Scientist: A proline sits amid the helical site we are looking at on a bacterial WGR domain-containing protein. The binder is a nanobody, and both chains are numbered sequentially.

Target: MRMWMVPPETMCRQHLLGEHVELHMFVGTIKKGRGIDGFLEQRILEPFAIEQRHEALVAEMTRRGYNHKSPLYSPALPLKLKQVTVDAKASLTKLLRRCPECSALHSKIEKQ

Starting nanobody: QVQLQESGGGLVQAGGSLRLSCAASAALSSFSYMGWYRQAPGKERAAAAAAFYNGGTWAADSVKGRFTISRDNAKNTVYLQMNSLKPEDTAVYYCAARLRGSIDDPYWGQGTQVTVSS

A model of the two together, with the target as the first chain:
Amino acid sequence: MRMWMVPPETMCRQHLLGEHVELHMFVGTIKKGRGIDGFLEQRILEPFAIEQRHEALVAEMTRRGYNHKSPLYSPALPLKLKQVTVDAKASLTKLLRRCPECSALHSKIEKQ
Amino acid sequence: QVQLQESGGGLVQAGGSLRLSCAASAALSSFSYMGWYRQAPGKERAAAAAAFYNGGTWAADSVKGRFTISRDNAKNTVYLQMNSLKPEDTAVYYCAARLRGSIDDPYWGQGTQVTVSS
């Protein structure tokens, strides 16, 4: 239930596919006019990055041979939300602390 | 619903060894990983070691070379052999397991205390 904004190749299958699904859920929430302030305050949603992030996740899913079928089209967003970002360094630290699978992938990438 | 039961914690002198056990209520092949987290007083819970569905293992740098994880598929159990224990290894150790294909948080055991005295 968040955008990680970490390199997709670091993410295990479950986190990679999970963020891909959750981007669609965020777009649906925004289109329905539901509140997103909690996600913005926690810095786990970067609204103006949603489409670019989706493309990055799809590229890595394609490289791994995972199928995907859903294009993503972001709704119009208030310009004030352009300032809202996810802290990718903090997100990576949290991801590696909580997920041994992501930690193993990250270690392989660091050694290349 | 998966249940995890830890055992094997206790008090040990520095330099000593302990073996933790975690029995799962489901086959180990159901999990993408099964492993151990630890939480020292005042610290966040962090992954210490894990056994993956494909047979590989992982250990955090702070315990690498001292902690070894293994599994017994017939008993649905993973073991953590902890050698050369240090006072800084003192923590509550939690067994954790994530179902394959799940995006949810792992299942957690109740935790077992490990205390390493100097």
């Amino acid at each position: 239930m968040r955008m990680w904004m970490v390199p997709p190749e670091t993410m295990c299958r479950q986190h990679l596919l999970g963020e891909h699904v959750e981007l669609h859920m965020f777009v649906g929430t925004i289109k329905k006019g539901r509140g997103i302030d909690g996600f913005l305050e926690q810095r786990i949603l970067e609204p103006f990055a949603i489409e670019q992030r989706h493309e990055a996740l799809v590229a890595e899913m394609t490289r791994r041979g995972y199928n995907h079928k859903s294009p993503l089209y972001s709704p119009a967003l208030p310009l004030k939300l352009k300032q809202v970002t996810v802290d990718a360094k903090a997100s990576l630290t949290k991801l590696l602390r909580r997920c041994p699978e992501c930690s193993a992938l990250h270690s392989k990438i660091e050694k290349q | 619903q998966v249940q995890l039961q830890e055992s094997g914690g206790g008090l040990v002198q520095a330099g000593g060894s302990l073996r933790l056990s975690c029995a799962a209520s489901a086959a180990l092949s159901s999990f993408s990983y099964m492993g151990w987290y630890r939480q020292a007083p005042g610290k966040e819970r962090a992954a210490a070691a894990a056994a993956f569905y494909n047979g590989g293992t992982w250990a955090a740098d702070s315990v690498k070379g001292r902690f070894t994880i293994s599994r017994d598929n017939a008993k649905n159990t993973v073991y953590l052999q902890m050698n050369s224990l240090k006072p800084e290894d003192t923590a509550v150790y939690y067994c954790a397991a994530r179902l394959r294909g799940s995006i949810d948080d792992p299942y957690w055991g109740q935790g077992t205390q490990v205390t390493v005295s100097s």

How do they meet?

Colleague: All structures and outcomes here are computed, not measured. That proline, the target's Pro100, is surrounded by binder residues Tyr33, Tyr37, Ala47, Ala50, Phe52 and Trp58. The binder's framework meets target Arg97, while CDR1 and CDR3 reach target Gln14 and Glu101.

Scientist: What does the first round, R98K+L99E+S102D in CDR3, do?

Colleague: It ranks about level, so the template stays. Lysine keeps binder Arg98's hydrogen bond to target Gln14 but loses its packing there and its salt bridge to Glu101. Glu99 gives up leucine's faint touch on Gln14, and Asp102 loses serine's backbone hydrogen bond to it.

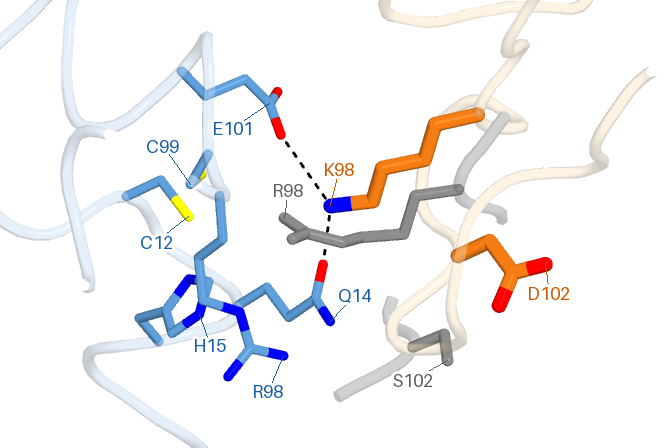
R98K and S102D near target Gln14 and Glu101, with old side chains gray, new ones orange and target residues blue. Here and below, any dashes link polar atoms that lie close in one sampled model; the text follows the consensus of the predictions, so the two can differ.

Scientist: And S32N, in CDR1?

Colleague: It ranks far lower. Ser32 hydrogen-bonds to target Gln14 and Glu101, whereas the variant cannot be placed with confidence. Asparagine also forms hydrogen bonds, but may be too bulky here.

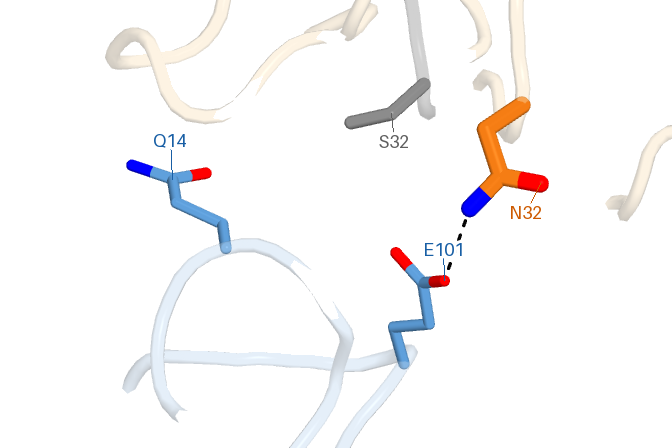
S32N beside target Gln14 and Glu101.

Scientist: What about S102R?

Colleague: The ranking hardly moves. The backbone hydrogen bond to target Gln14 fades to a glancing contact, so that bond seems dispensable.

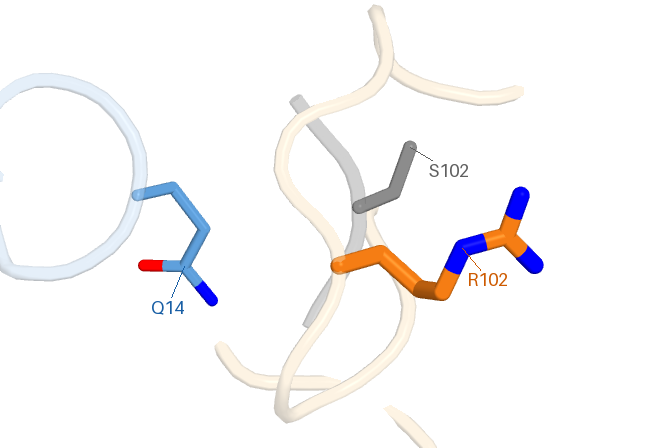
S102R beside target Gln14.

Scientist: How does S32A+Y33M+F52Y fare?

Colleague: The calculation disfavors it, and its pose is uncertain. Alanine lacks Ser32's hydroxyl, methionine replaces a ring lying against target Pro100 and Glu101, and CDR2's Phe52 gains a hydroxyl near those residues and Ala104. Any of these could be responsible.

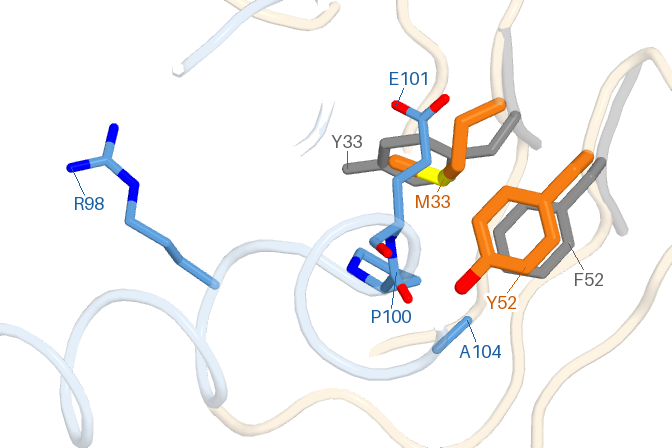
F52Y and Y33M laid onto the template's pose, near target Pro100, Glu101 and Ala104.

Scientist: What happens with D104Y, in CDR3?

Colleague: It ranks higher and becomes the template. Neither aspartate nor tyrosine touches the target steadily, so contacts don't explain the gain.

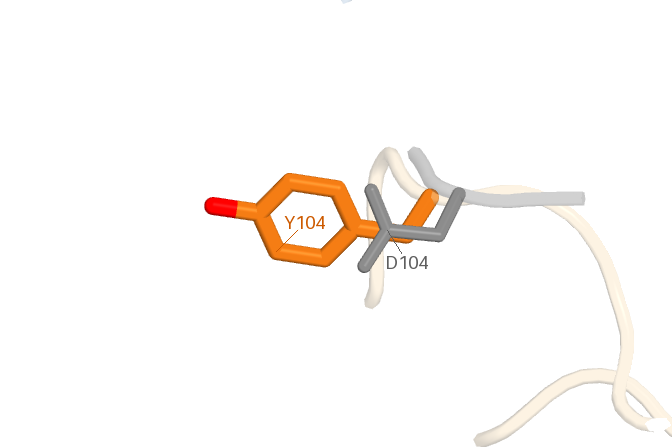
D104Y, with no target residue close enough to draw.

Scientist: And W58S, in CDR2?

Colleague: That is strongly disfavored by the calculation. Tryptophan covers target Pro100, Ser103 and Ala104, and with serine no reliable pose emerges. A small polar group probably cannot replace that broad ring.

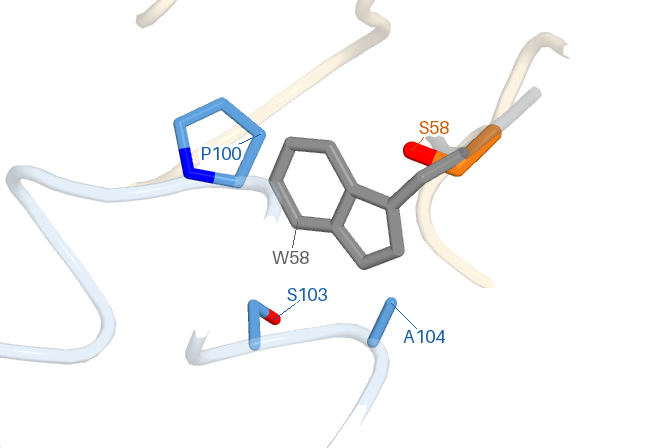
W58S near target Pro100, Ser103 and Ala104.

Scientist: Nearby, what does A50L do?

Colleague: It ranks much lower, with no dependable placement. Ala50's methyl already rests against target Pro100, so leucine likely crowds the space the proline occupies.

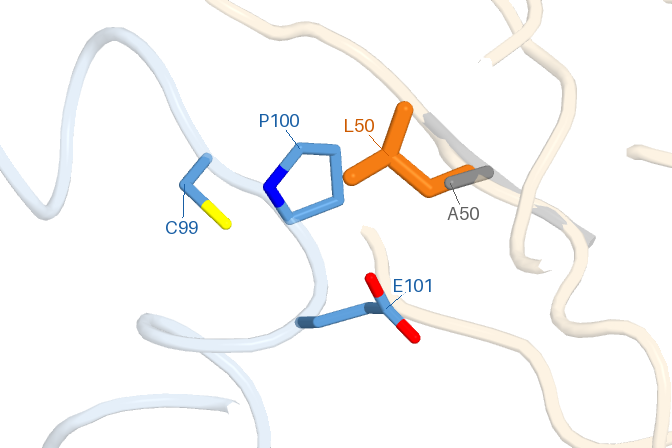
A50L laid onto the template's pose, near target Pro100 and Glu101.

Scientist: What about L99I?

Colleague: It ties, roughly, and the template stays. Leucine only grazes target Gln14 and isoleucine makes no lasting contact, so little seems at stake.

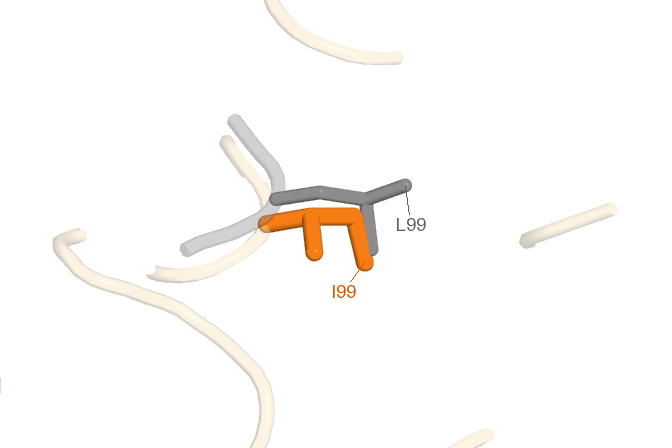
L99I, with no target residue near enough to show.

Scientist: How does S32N+R98L+S102G come out?

Colleague: It ranks far lower, and the pose is unresolved. In the template, Ser32 bonds to target Glu101, Ser102's backbone to Gln14, and binder Arg98 to both. Leucine has no charge to offer, but S32N was already costly alone, so the other edits can't be judged.

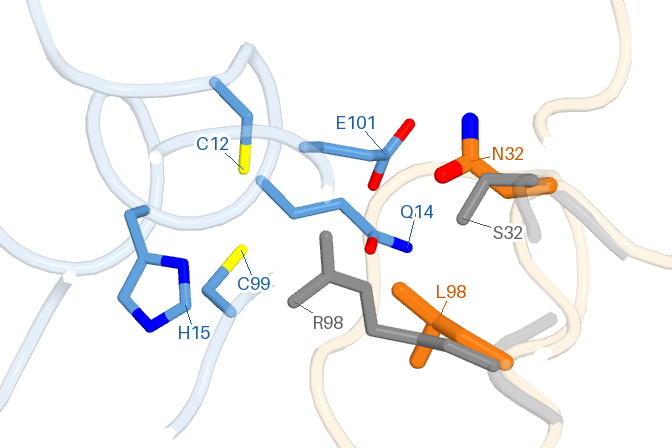
R98L and S32N laid onto the template's pose, near target Gln14 and Glu101.

Scientist: And S32N alone, now that the binder carries Tyr104?

Colleague: Again the calculation strongly disfavors it. Serine's hydrogen bond to target Glu101 gives way to an uncertain pose, so Tyr104 provides no rescue.

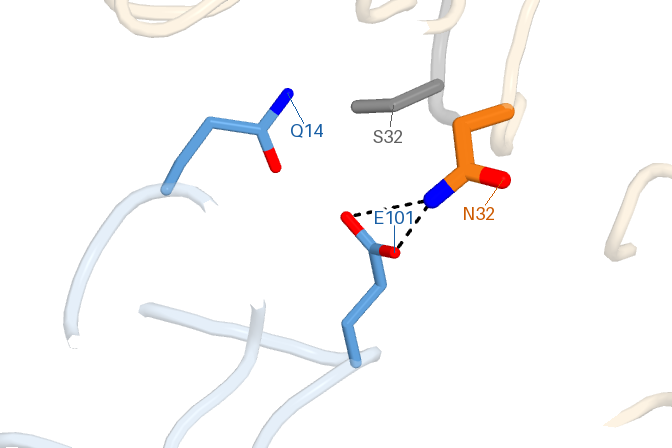
S32N near target Gln14 and Glu101.

Scientist: What of A50R+F52L+R98I?

Colleague: It ranks far below the template and has no convincing pose. Arginine brings bulk and charge beside target Pro100, leucine removes a ring packed there, and isoleucine cannot form a salt bridge with Glu101. All are plausible causes.

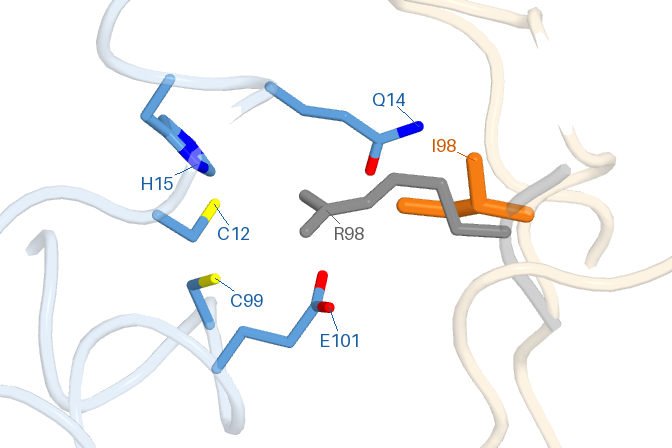
R98I laid onto the template's pose, near target Gln14 and Glu101.

Scientist: And S32T+W58S+I103V?

Colleague: It is heavily disfavored, with no trustworthy placement. Threonine adds a methyl beside the hydroxyl that bonds to target Glu101, and valine shortens CDR3's Ile103, which lies against target Gly18. Losing Trp58 could account for the drop by itself.

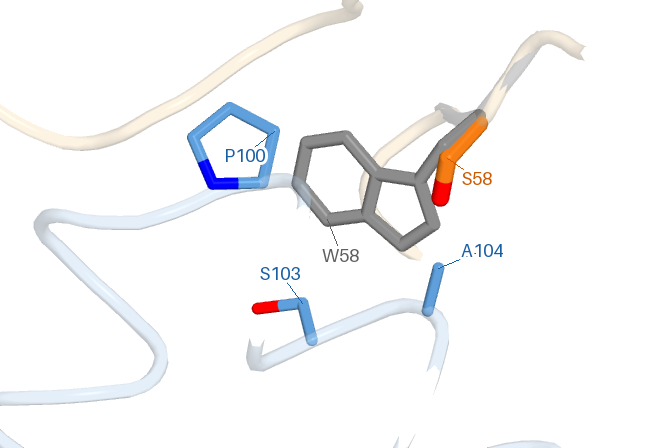
W58S laid onto the template's pose, near target Pro100, Ser103 and Ala104.

Scientist: What does F52I do?

Colleague: It ranks much lower. Phenylalanine spans target Pro100, Glu101 and Ala104, while the isoleucine variant finds no clear pose. Being hydrophobic is apparently not enough, and the flat ring may be what fits.

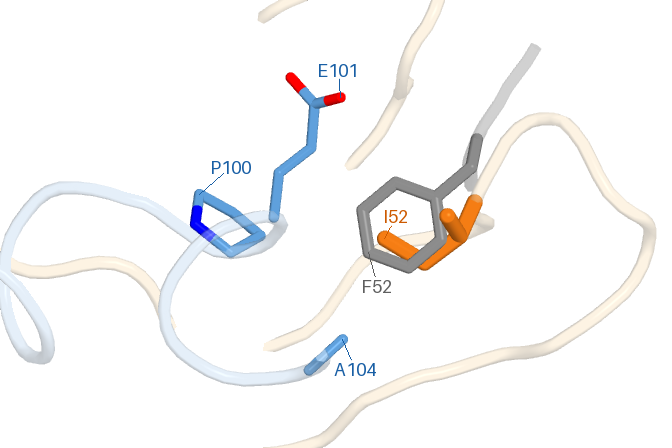
F52I near target Pro100, Glu101 and Ala104.

Scientist: How about R98Y?

Colleague: The calculation disfavors it sharply and leaves the pose in doubt. Tyrosine might hydrogen-bond to target Gln14 as arginine does, but has no positive charge for Glu101.

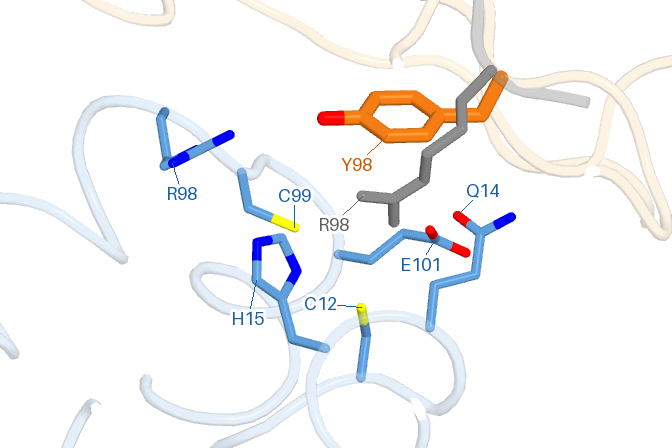
R98Y laid onto the template's pose, near target Gln14 and Glu101.

Scientist: And S102G alone?

Colleague: It is favored by the calculation and carried forward. Glycine keeps the backbone hydrogen bond to target Gln14. Binder Ile103's backbone now bonds to Gln14 too, and Tyr104 settles against target Gln14 and His15. Glycine's flexibility may let the loop lie closer.

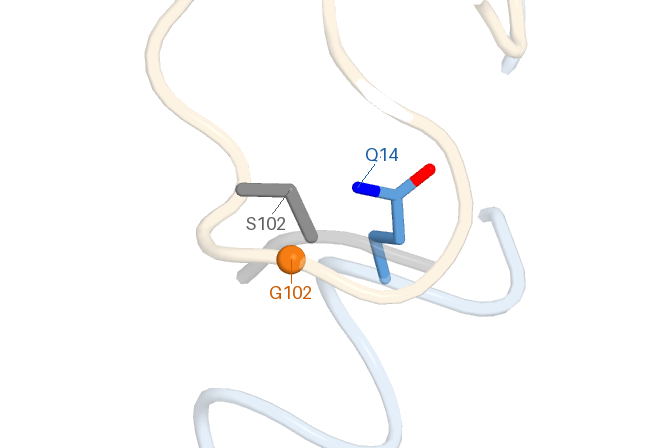
S102G next to target Gln14.

Scientist: What does R98K do by itself?

Colleague: It ranks about the same, leaving the template unchanged. Lysine retains arginine's contacts with target Gln14 and its salt bridge to Glu101. Binder Tyr37 gains packing on Pro100, while Ser32 and Ile103 lose hydrogen bonds to Gln14, and Tyr104 leaves His15.

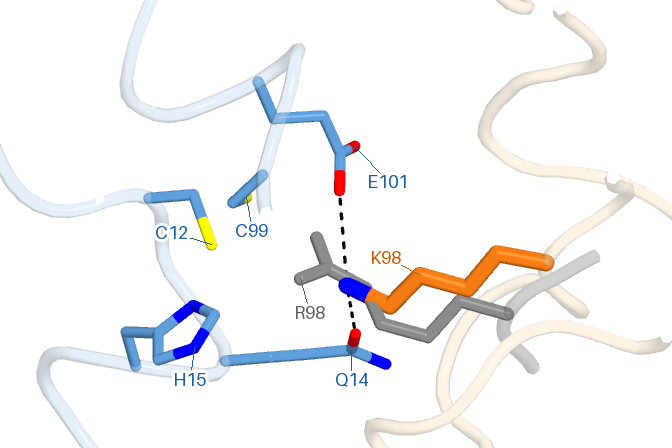
R98K near target Gln14, His15 and Glu101.

Scientist: And R98A?

Colleague: That ranks far lower, without a credible pose. A methyl cannot replace arginine's bonds to target Gln14 and Glu101. Taken with tyrosine and lysine, this suggests the position needs a long, positive side chain.

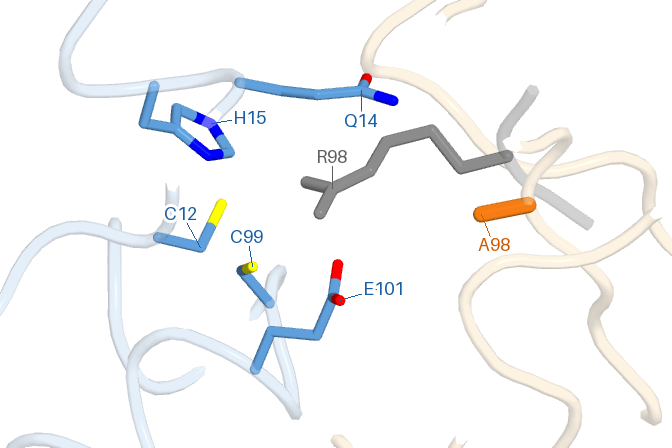
R98A near target Gln14 and Glu101.

Scientist: What about R98K+I103A+D105P, all in CDR3?

Colleague: It ranks higher and becomes the template. Lys98 keeps the salt bridge to target Glu101, but binder positions 32, 98, 99, 102 and 103 all lose hydrogen bonds to Gln14. Pro105, like the aspartate it replaces here, has no stable target contact.

Binder Tyr104 now packs against the target's Arg98, and Tyr37 against Pro100, though binder Lys64 comes near the like-charged target Lys111. R98K alone was neutral, so the gain presumably involves the other edits, perhaps through proline stiffening the loop, but neither is isolated.

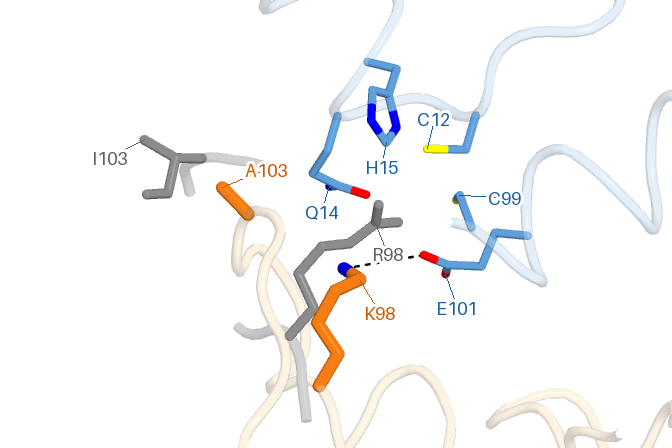
R98K and I103A near target Gln14, His15 and Glu101.

Scientist: Which design is best overall?

Colleague: That one, carrying R98K+S102G+I103A+D104Y+D105P. It ranks far higher than the start, and its predicted interface is moderately confident.

Final nanobody: QVQLQESGGGLVQAGGSLRLSCAASAALSSFSYMGWYRQAPGKERAAAAAAFYNGGTWAADSVKGRFTISRDNAKNTVYLQMNSLKPEDTAVYYCAAKLRGGAYPPYWGQGTQVTVSS

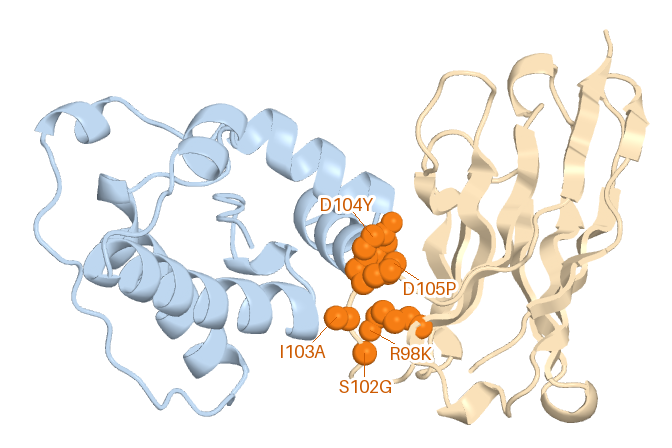
The final complex, with the target pale blue, the binder pale orange and side chains that differ from the start as orange spheres.

Scientist: So what does this target want from a binder?

Colleague: The predictions favor aromatic rings around target Pro100, especially binder Phe52 and Trp58, with little Ala50 leaving room. Tyr33 packs there too, though it is never edited alone. For target Glu101, they favor a small hydrogen-bonding serine at binder position 32 and arginine or lysine at 98.

The unedited framework also makes contacts: Glu44 forms a salt bridge with target Arg97, Ala47 bonds to it backbone to backbone, and Tyr37 bonds to target Arg98's backbone. The gains come in CDR3, from Gly102, Tyr104 and the combination including Ala103 and Pro105, while bonds to target Gln14 appear expendable.

The calculations argue against bulk at binder position 50, asparagine at 32, losing the rings at 52 or 58, and an uncharged residue at 98.